# Nanobody substitutions against a Ferrimonas DUF1488 protein

The target was a DUF1488 domain-containing protein from Ferrimonas, possibly represented here by a single domain. Its site was largely helical and combined acidic, basic and hydrophobic side chains. The binder was a 124-residue nanobody. All structures and binding effects described here were computed, and none was measured.

Target sequence: MNQQILFNDLLDIKWQQGTVAFSAQWGGSSVLCLIGIDQLAKRSGQTIGNAEQAGVVFEQLRFELEEEAEILIEDEAFDAQGRIWLGHPAC

Starting nanobody: QVQLQESGGGLVQAGGSLRLSCAASGRTSRINTMGWFRQAPGKEREFVAAVVWSDGTTYYADSVKGRFTISRDNAKNTVFLQMNSLKPEDTAVYYCAGKLVASGLLSEGWFYYWGKGTQVTVSS

Folding the sequences together gives this model.
Amino acid sequence: MNQQILFNDLLDIKWQQGTVAFSAQWGGSSVLCLIGIDQLAKRSGQTIGNAEQAGVVFEQLRFELEEEAEILIEDEAFDAQGRIWLGHPAC
Amino acid sequence: QVQLQESGGGLVQAGGSLRLSCAASGRTSRINTMGWFRQAPGKEREFVAAVVWSDGTTYYADSVKGRFTISRDNAKNTVFLQMNSLKPEDTAVYYCAGKLVASGLLSEGWFYYWGKGTQVTVSS
């Protein structure tokens, strides 16, 4: 009995909302993962001025971001909407 | 899922010492690296020190190297920061933080869990 976590490589970058979303399959269920563009900038030490740059920075950090998301999924650290945030939500 | 609680802060004269503790509770087995950050009034939060939980590897900011020592007690899920030769510029709120991944940087963005902080005030 093994619930593998498999990430696809598609990104949904919502520049106006300041988020990058990516998804994983966990035991046949889809899990939405999100990270704030401000958080990407903090983690990379880079300035991000548009959606294209956000995608580039995400790809530079993808391995680390997916590793963190995997840990959070395994810990079932979902928010009220069943999503995984890779940083503190902006609230 | 993880709670971090700092203790040991207080008022101390320049040249003195303090020892901060950070107790981790909850699902702490997922934490790769524990660290300390500090924030002085009007300044951005800055890295102080970190220790990799599994092998004890330590890292220090240049400003504290030689004066501060980070250590861990695996049995108690506790991390310590021994602060010697304290200076007024060490005055800040000190935060304990936990990083989940082995990779990434030791900047605050990579630390997922945070304590509420403990005040350290160094008087002249």

Numbering is sequential along each chain and follows no antibody scheme. Initially, the binder's CDR1 loop met the target around I71, E74 and D75, while CDR3 reached target residues from K42 and R43 to L72. Each trial modified the best binder so far, termed the baseline, and was compared with it.

## Trial 1: L100Y, A102G and G109L

With L100Y, A102G and G109L, predicted affinity fell far below the baseline. In CDR3, L100 had packed against target I71 and L72, A102 had grazed E67, and the G109 backbone had hydrogen-bonded to R43. The variant could not be docked reliably. Crowding by tyrosine or leucine was plausible but not isolated.

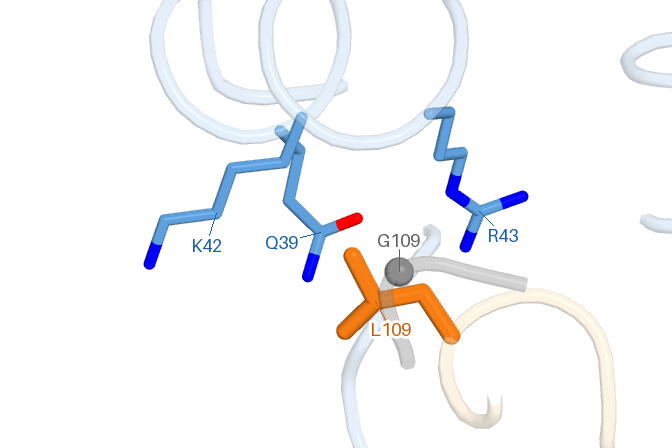
G109L beside target Q39, K42 and R43, with the old side chain gray, the new one orange and target residues blue. Throughout, dashed lines are the polar contacts of just the one model drawn; only those that persist from model to model count as bonds in the text.

## Trial 2: V101R, E108Y and W110K

Benchmarked against the baseline, the V101R, E108Y and W110K variant ranked far lower for predicted binding. V101 had rested on target E67 and E68, and E108 had formed a salt bridge with K42. W110 had hydrogen-bonded to the target's R43 backbone and packed against R43, L61, E64 and L65. No dependable complex emerged, and the three effects were inseparable.

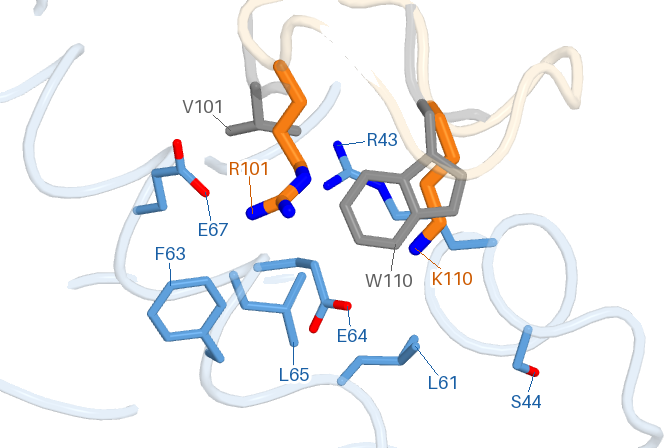
W110K and V101R, overlaid on the baseline's pose, near target R43, L61, E64, L65 and E67.

## Trial 3: W110F

Of the baseline and the W110F variant, the baseline was by far the better predicted binder. Phenylalanine is aromatic, but it is smaller than tryptophan and lacks the ring NH that can bond to the target's R43 backbone. The binding mode became uncertain, suggesting that aromatic character alone was insufficient.

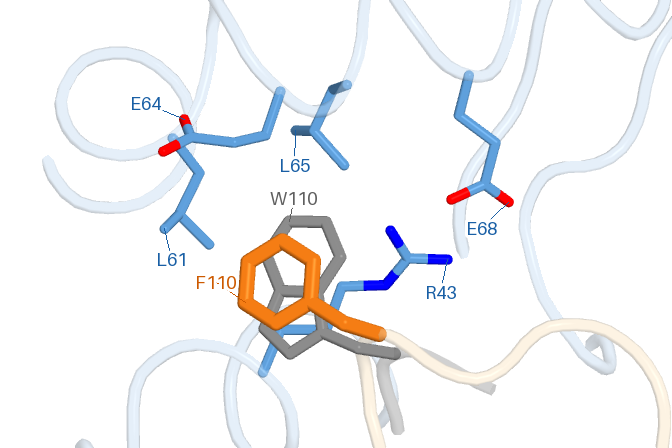
W110F beside target R43, L61, E64 and L65.

## Trial 4: R27W

R27W left predicted affinity about level with the baseline. In CDR1, R27 had packed and formed a salt bridge with target D75, whereas tryptophan made no persistent contact. That charge pair therefore appeared to contribute little. The baseline was retained.

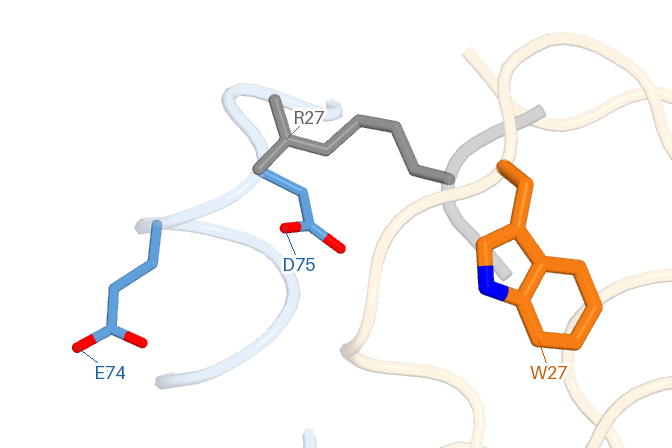
R27W near target E74 and D75.

## Trial 5: Y112L

Against the baseline, Y112L ranked higher for predicted binding and was carried forward. The CDR3 tyrosine had packed on target L72, while leucine only brushed R43, E68 and G87. Binder R30 also stopped packing on D75. These contacts did not explain the gain.

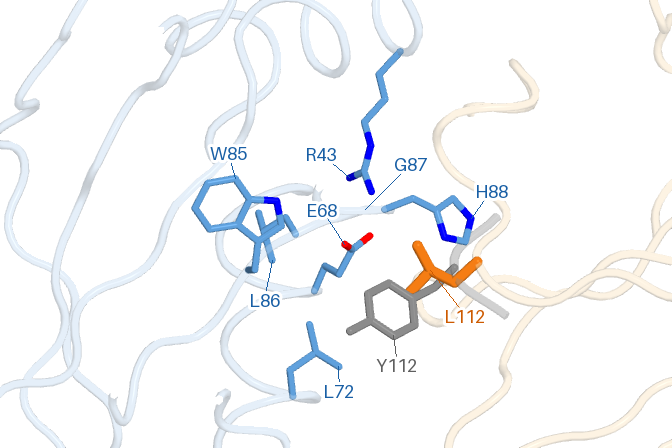
Y112L among target R43, E68, L72 and G87.

## Trial 6: A102S and L105R

Between the baseline and the variant with A102S and L105R, the better predicted binder was the variant, which became the new baseline. Where alanine had scarcely reached target E67, S102 hydrogen-bonded to it through both backbone and side chain. R105 kept leucine's packing on target E64 and added a salt bridge. Both changes suited these acidic residues, although neither was tested alone.

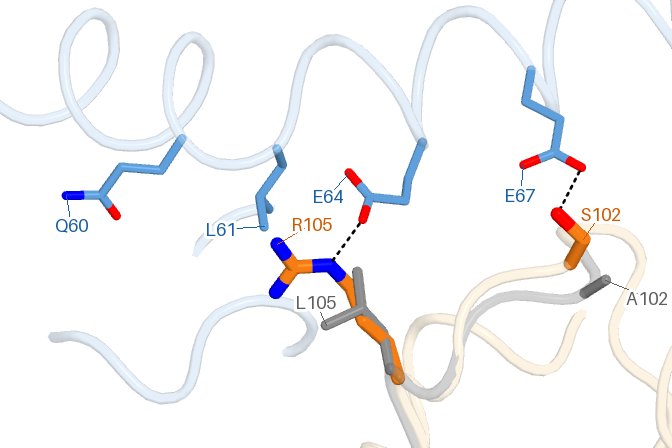
L105R and A102S near target E64 and E67.

## Trial 7: W110D

W110D sharply decreased predicted affinity relative to the baseline, and no credible placement was found. Aspartate probably could not cover target L61 and L65 as tryptophan had, and it would bring negative charge near E64.

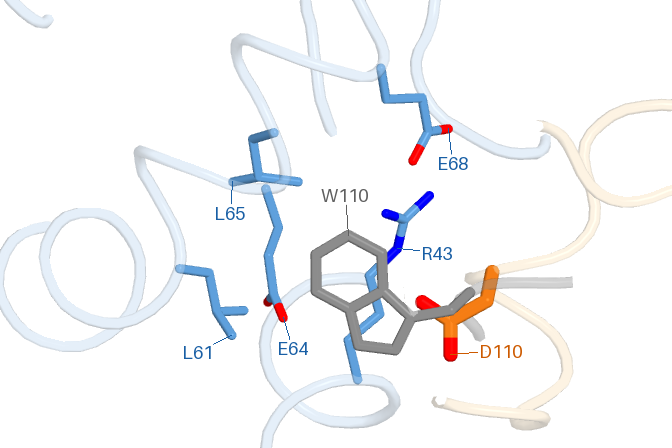
W110D beside target R43, L61, E64 and L65.

## Trial 8: G104D and W110Y

The G104D and W110Y variant ranked far below the baseline for predicted binding, with no reliable docking. G104 had made no lasting target contact. Tyrosine can donate a hydrogen bond, but its geometry may not reproduce tryptophan's bond to the target's R43 backbone. G104D could also have disturbed the loop.

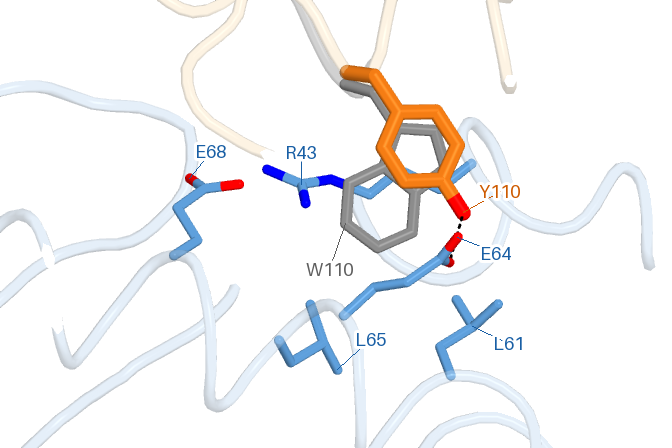
W110Y beside target R43, L61, E64 and L65.

## Trial 9: D55S, E108P and G109S

Of the baseline and the variant with D55S, E108P and G109S, the variant was predicted to bind better, and all three substitutions were kept. Position 55, in CDR2, had no stable target contact before or after. Neither did position 108, whose early salt bridge had already lapsed.

S109 retained glycine's backbone bond to target R43, packed on K42 and R43, and added hydrogen bonds to their backbones. Binder S107 lost its bond to the R43 backbone. The new hydroxyl offered a likely explanation, though this trial did not isolate it.

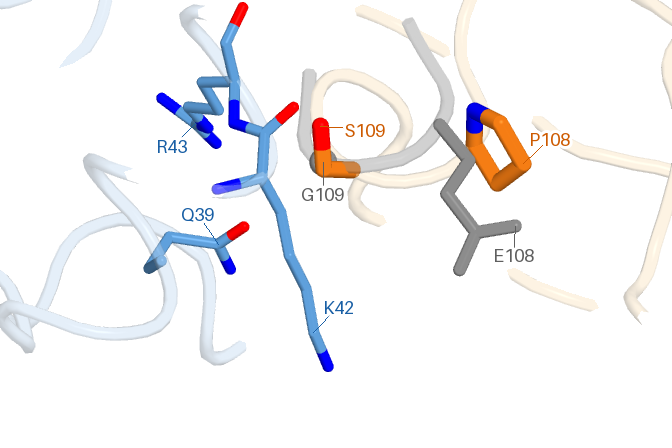
G109S and E108P near target Q39, K42 and R43.

## Trial 10: L100M, V101F and S107N

Together, L100M, V101F and S107N greatly lowered predicted affinity from the baseline and left the complex unresolved. S107 had only skimmed target K42, whereas L100 and V101 had fitted against the helix bearing E67, E68, I71 and L72. Both of their replacements were hydrophobic, so shape may have mattered.

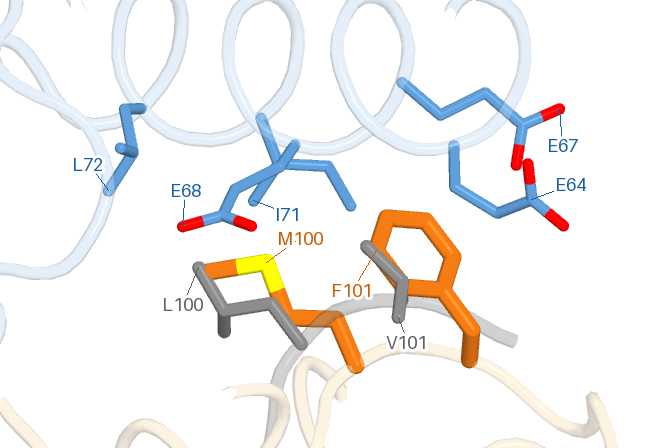
L100M and V101F beside target E67, E68, I71 and L72.

## Trial 11: R30V and R105D

Compared with the baseline, the R30V and R105D variant ranked far lower for predicted binding. In CDR1, V30 still packed on target I71 and, along with binder R27, gained packing on D75, but the salt bridge to E74 disappeared. D105 no longer engaged target E64, plausibly through charge repulsion. Binder S102 also lost its bonds to E67, and S109 its bond to the K42 backbone.

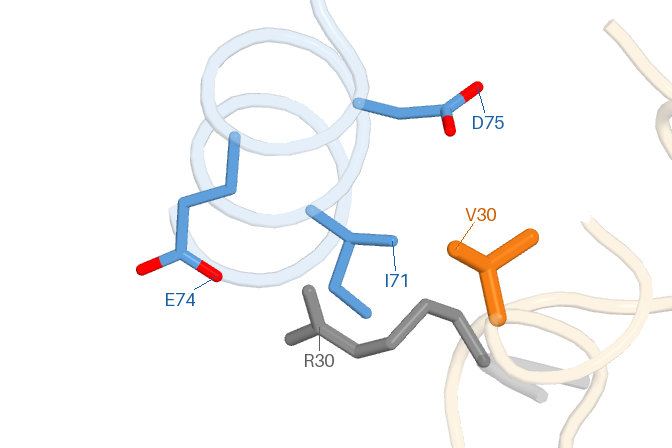
R30V beside target I71, E74 and D75.

## Trial 12: R30I and S109G

Between the baseline and the variant with R30I and S109G, the better predicted binder was the baseline. I30 packed on target I71 and D75 but could not pair with E74, while binder R27 gained packing on D75. G109 kept only the backbone bond to target R43. Either loss could have contributed.

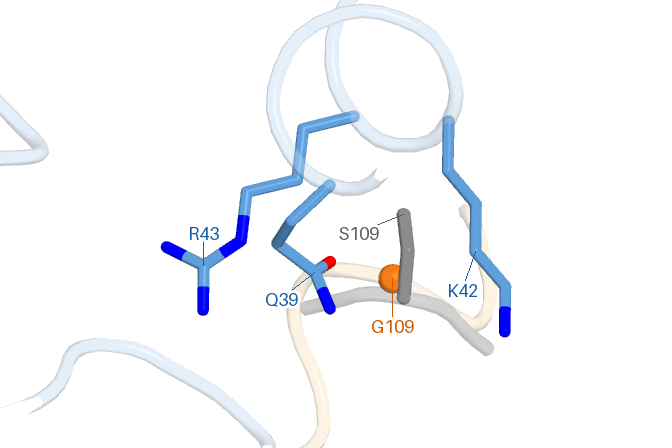
S109G beside target Q39, K42 and R43.

## Trial 13: L100I, V101M and R105V

L100I, V101M and R105V reduced predicted affinity to far below the baseline, and the binder's position became indeterminate. Valine could not maintain the salt bridge to target E64. The other substitutions reshaped the side chains that had packed on target E67, E68, I71 and L72, so no single cause could be assigned.

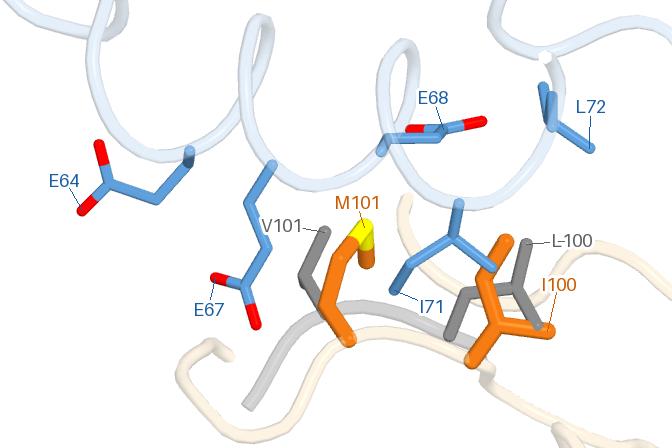
L100I and V101M beside target E67, E68, I71 and L72.

## Trial 14: W110V and F111Y

Benchmarked against the baseline, W110V with F111Y ranked far lower for predicted binding and yielded no trustworthy complex. F111 had not consistently touched the target. The likelier cause was valine, which lacks tryptophan's reach toward target L61 and L65 and its side-chain hydrogen bond.

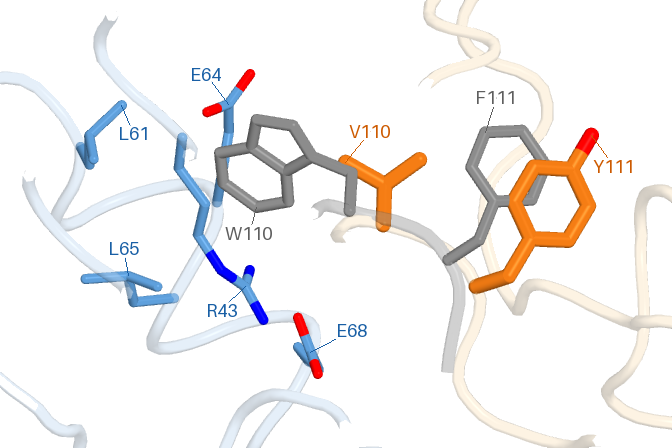
W110V and F111Y near target R43, L61, E64 and L65.

## Trial 15: S109G

Of the baseline and the S109G variant, the baseline was expected to bind better. Glycine kept its backbone bond to target R43 but lost serine's packing and added bonds at K42 and R43. Binder S107 regained its bond to the R43 backbone, apparently without compensating. This isolated reversion supported a contribution from S109 itself.

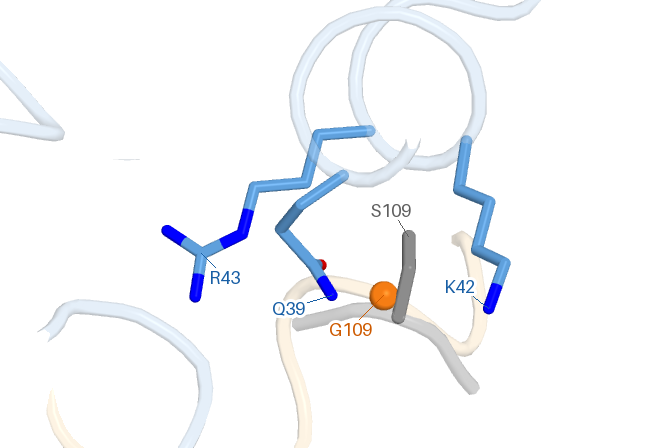
S109G near target Q39, K42 and R43.

## Trial 16: S107T and S109N

With S107T and S109N, predicted affinity dropped far below the baseline. T107 lost serine's faint contact with target K42. N109 preserved the packing and its own backbone bond, but not the side-chain bonds to the target's K42 and R43 backbones, perhaps because its amide was poorly placed. Binder R105 traded its E64 salt bridge for packing and a hydrogen bond at target S44, and binder S103 gained a bond to E67.

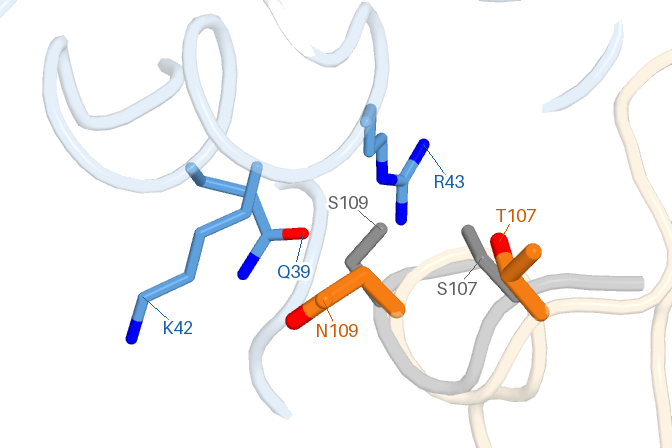
S109N and S107T near target Q39, K42 and R43.

## Trial 17: R27Q, R30K and S109K

The R27Q, R30K and S109K variant ranked far beneath the baseline for predicted binding and could not be placed with confidence. R27 had bonded to the target's D75 backbone, and R30 had engaged I71 and E74. Lysine conserved the charge at position 30, but at 109 it put a long cation beside target K42 and R43, a possible source of crowding and repulsion.

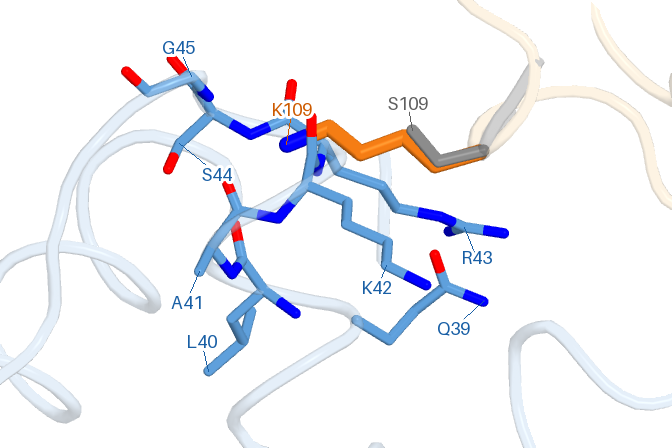
S109K, overlaid on the baseline's pose, near target Q39, K42, R43 and S44.

## Trial 18: S109Q and W110H

Between the baseline and the variant with S109Q and W110H, the baseline was the much better predicted binder. No reliable binding mode remained. Both original residues had bonded to the target's R43 backbone. Glutamine may have been too long, and histidine, despite its ring NH, too small to cover target L61 and L65.

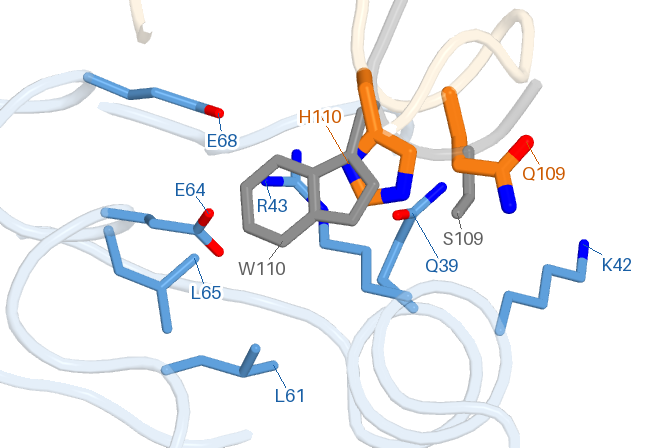
W110H and S109Q near target K42, R43, L61 and L65.

## Trial 19: W110G

W110G steeply decreased predicted affinity relative to the baseline and gave no convincing complex. It removed the side chain that had spanned target R43, L61, E64 and L65, supporting an anchoring role for tryptophan.

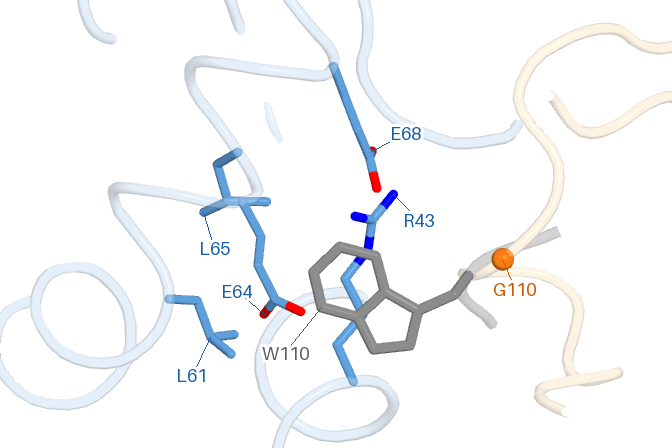
W110G beside target R43, L61, E64 and L65.

## Final design

The best design came from trial 9 and carried D55S, A102S, L105R, E108P, G109S and Y112L. It was predicted to bind far better than the starting nanobody, with a confidently modelled interface. In that model, binder L112 packed on target E68 and G87, Y113 packed on P89, and S103 hydrogen-bonded to E64.

Final nanobody: QVQLQESGGGLVQAGGSLRLSCAASGRTSRINTMGWFRQAPGKEREFVAAVVWSSGTTYYADSVKGRFTISRDNAKNTVFLQMNSLKPEDTAVYYCAGKLVSSGRLSPSWFLYWGKGTQVTVSS

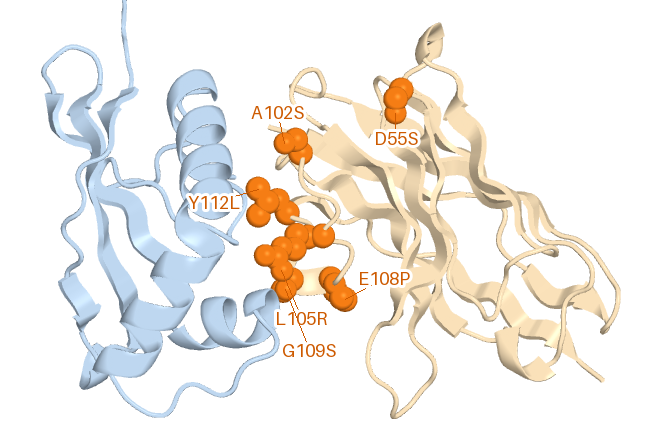
The final complex, with the target pale blue, the binder pale orange and side chains differing from the start as orange spheres.

## What the target wants from a binder

The predictions most clearly favored tryptophan at binder position 110, covering target L61 and L65 while bonding to the R43 backbone. Beside it, they favored a small hydroxyl at 109 for the target's K42 and R43 backbones. Glycine there was predicted to bind less well, and larger residues, tested only in combinations, accompanied large losses.

Along the target's acidic helix, the predictions favored a hydrogen-bond donor at binder position 102 for E67, together with a positive charge at 105 for E64. They also supported keeping the branched hydrophobic L100 and V101, and R30 opposite target E74, although these were never changed alone. Leucine was preferred to tyrosine at 112, while position 27 tolerated tryptophan.

The predictions argued against replacing W110, even with another aromatic residue, and more tentatively against enlarging position 109, reshaping positions 100 and 101, or placing negative charge opposite target E64.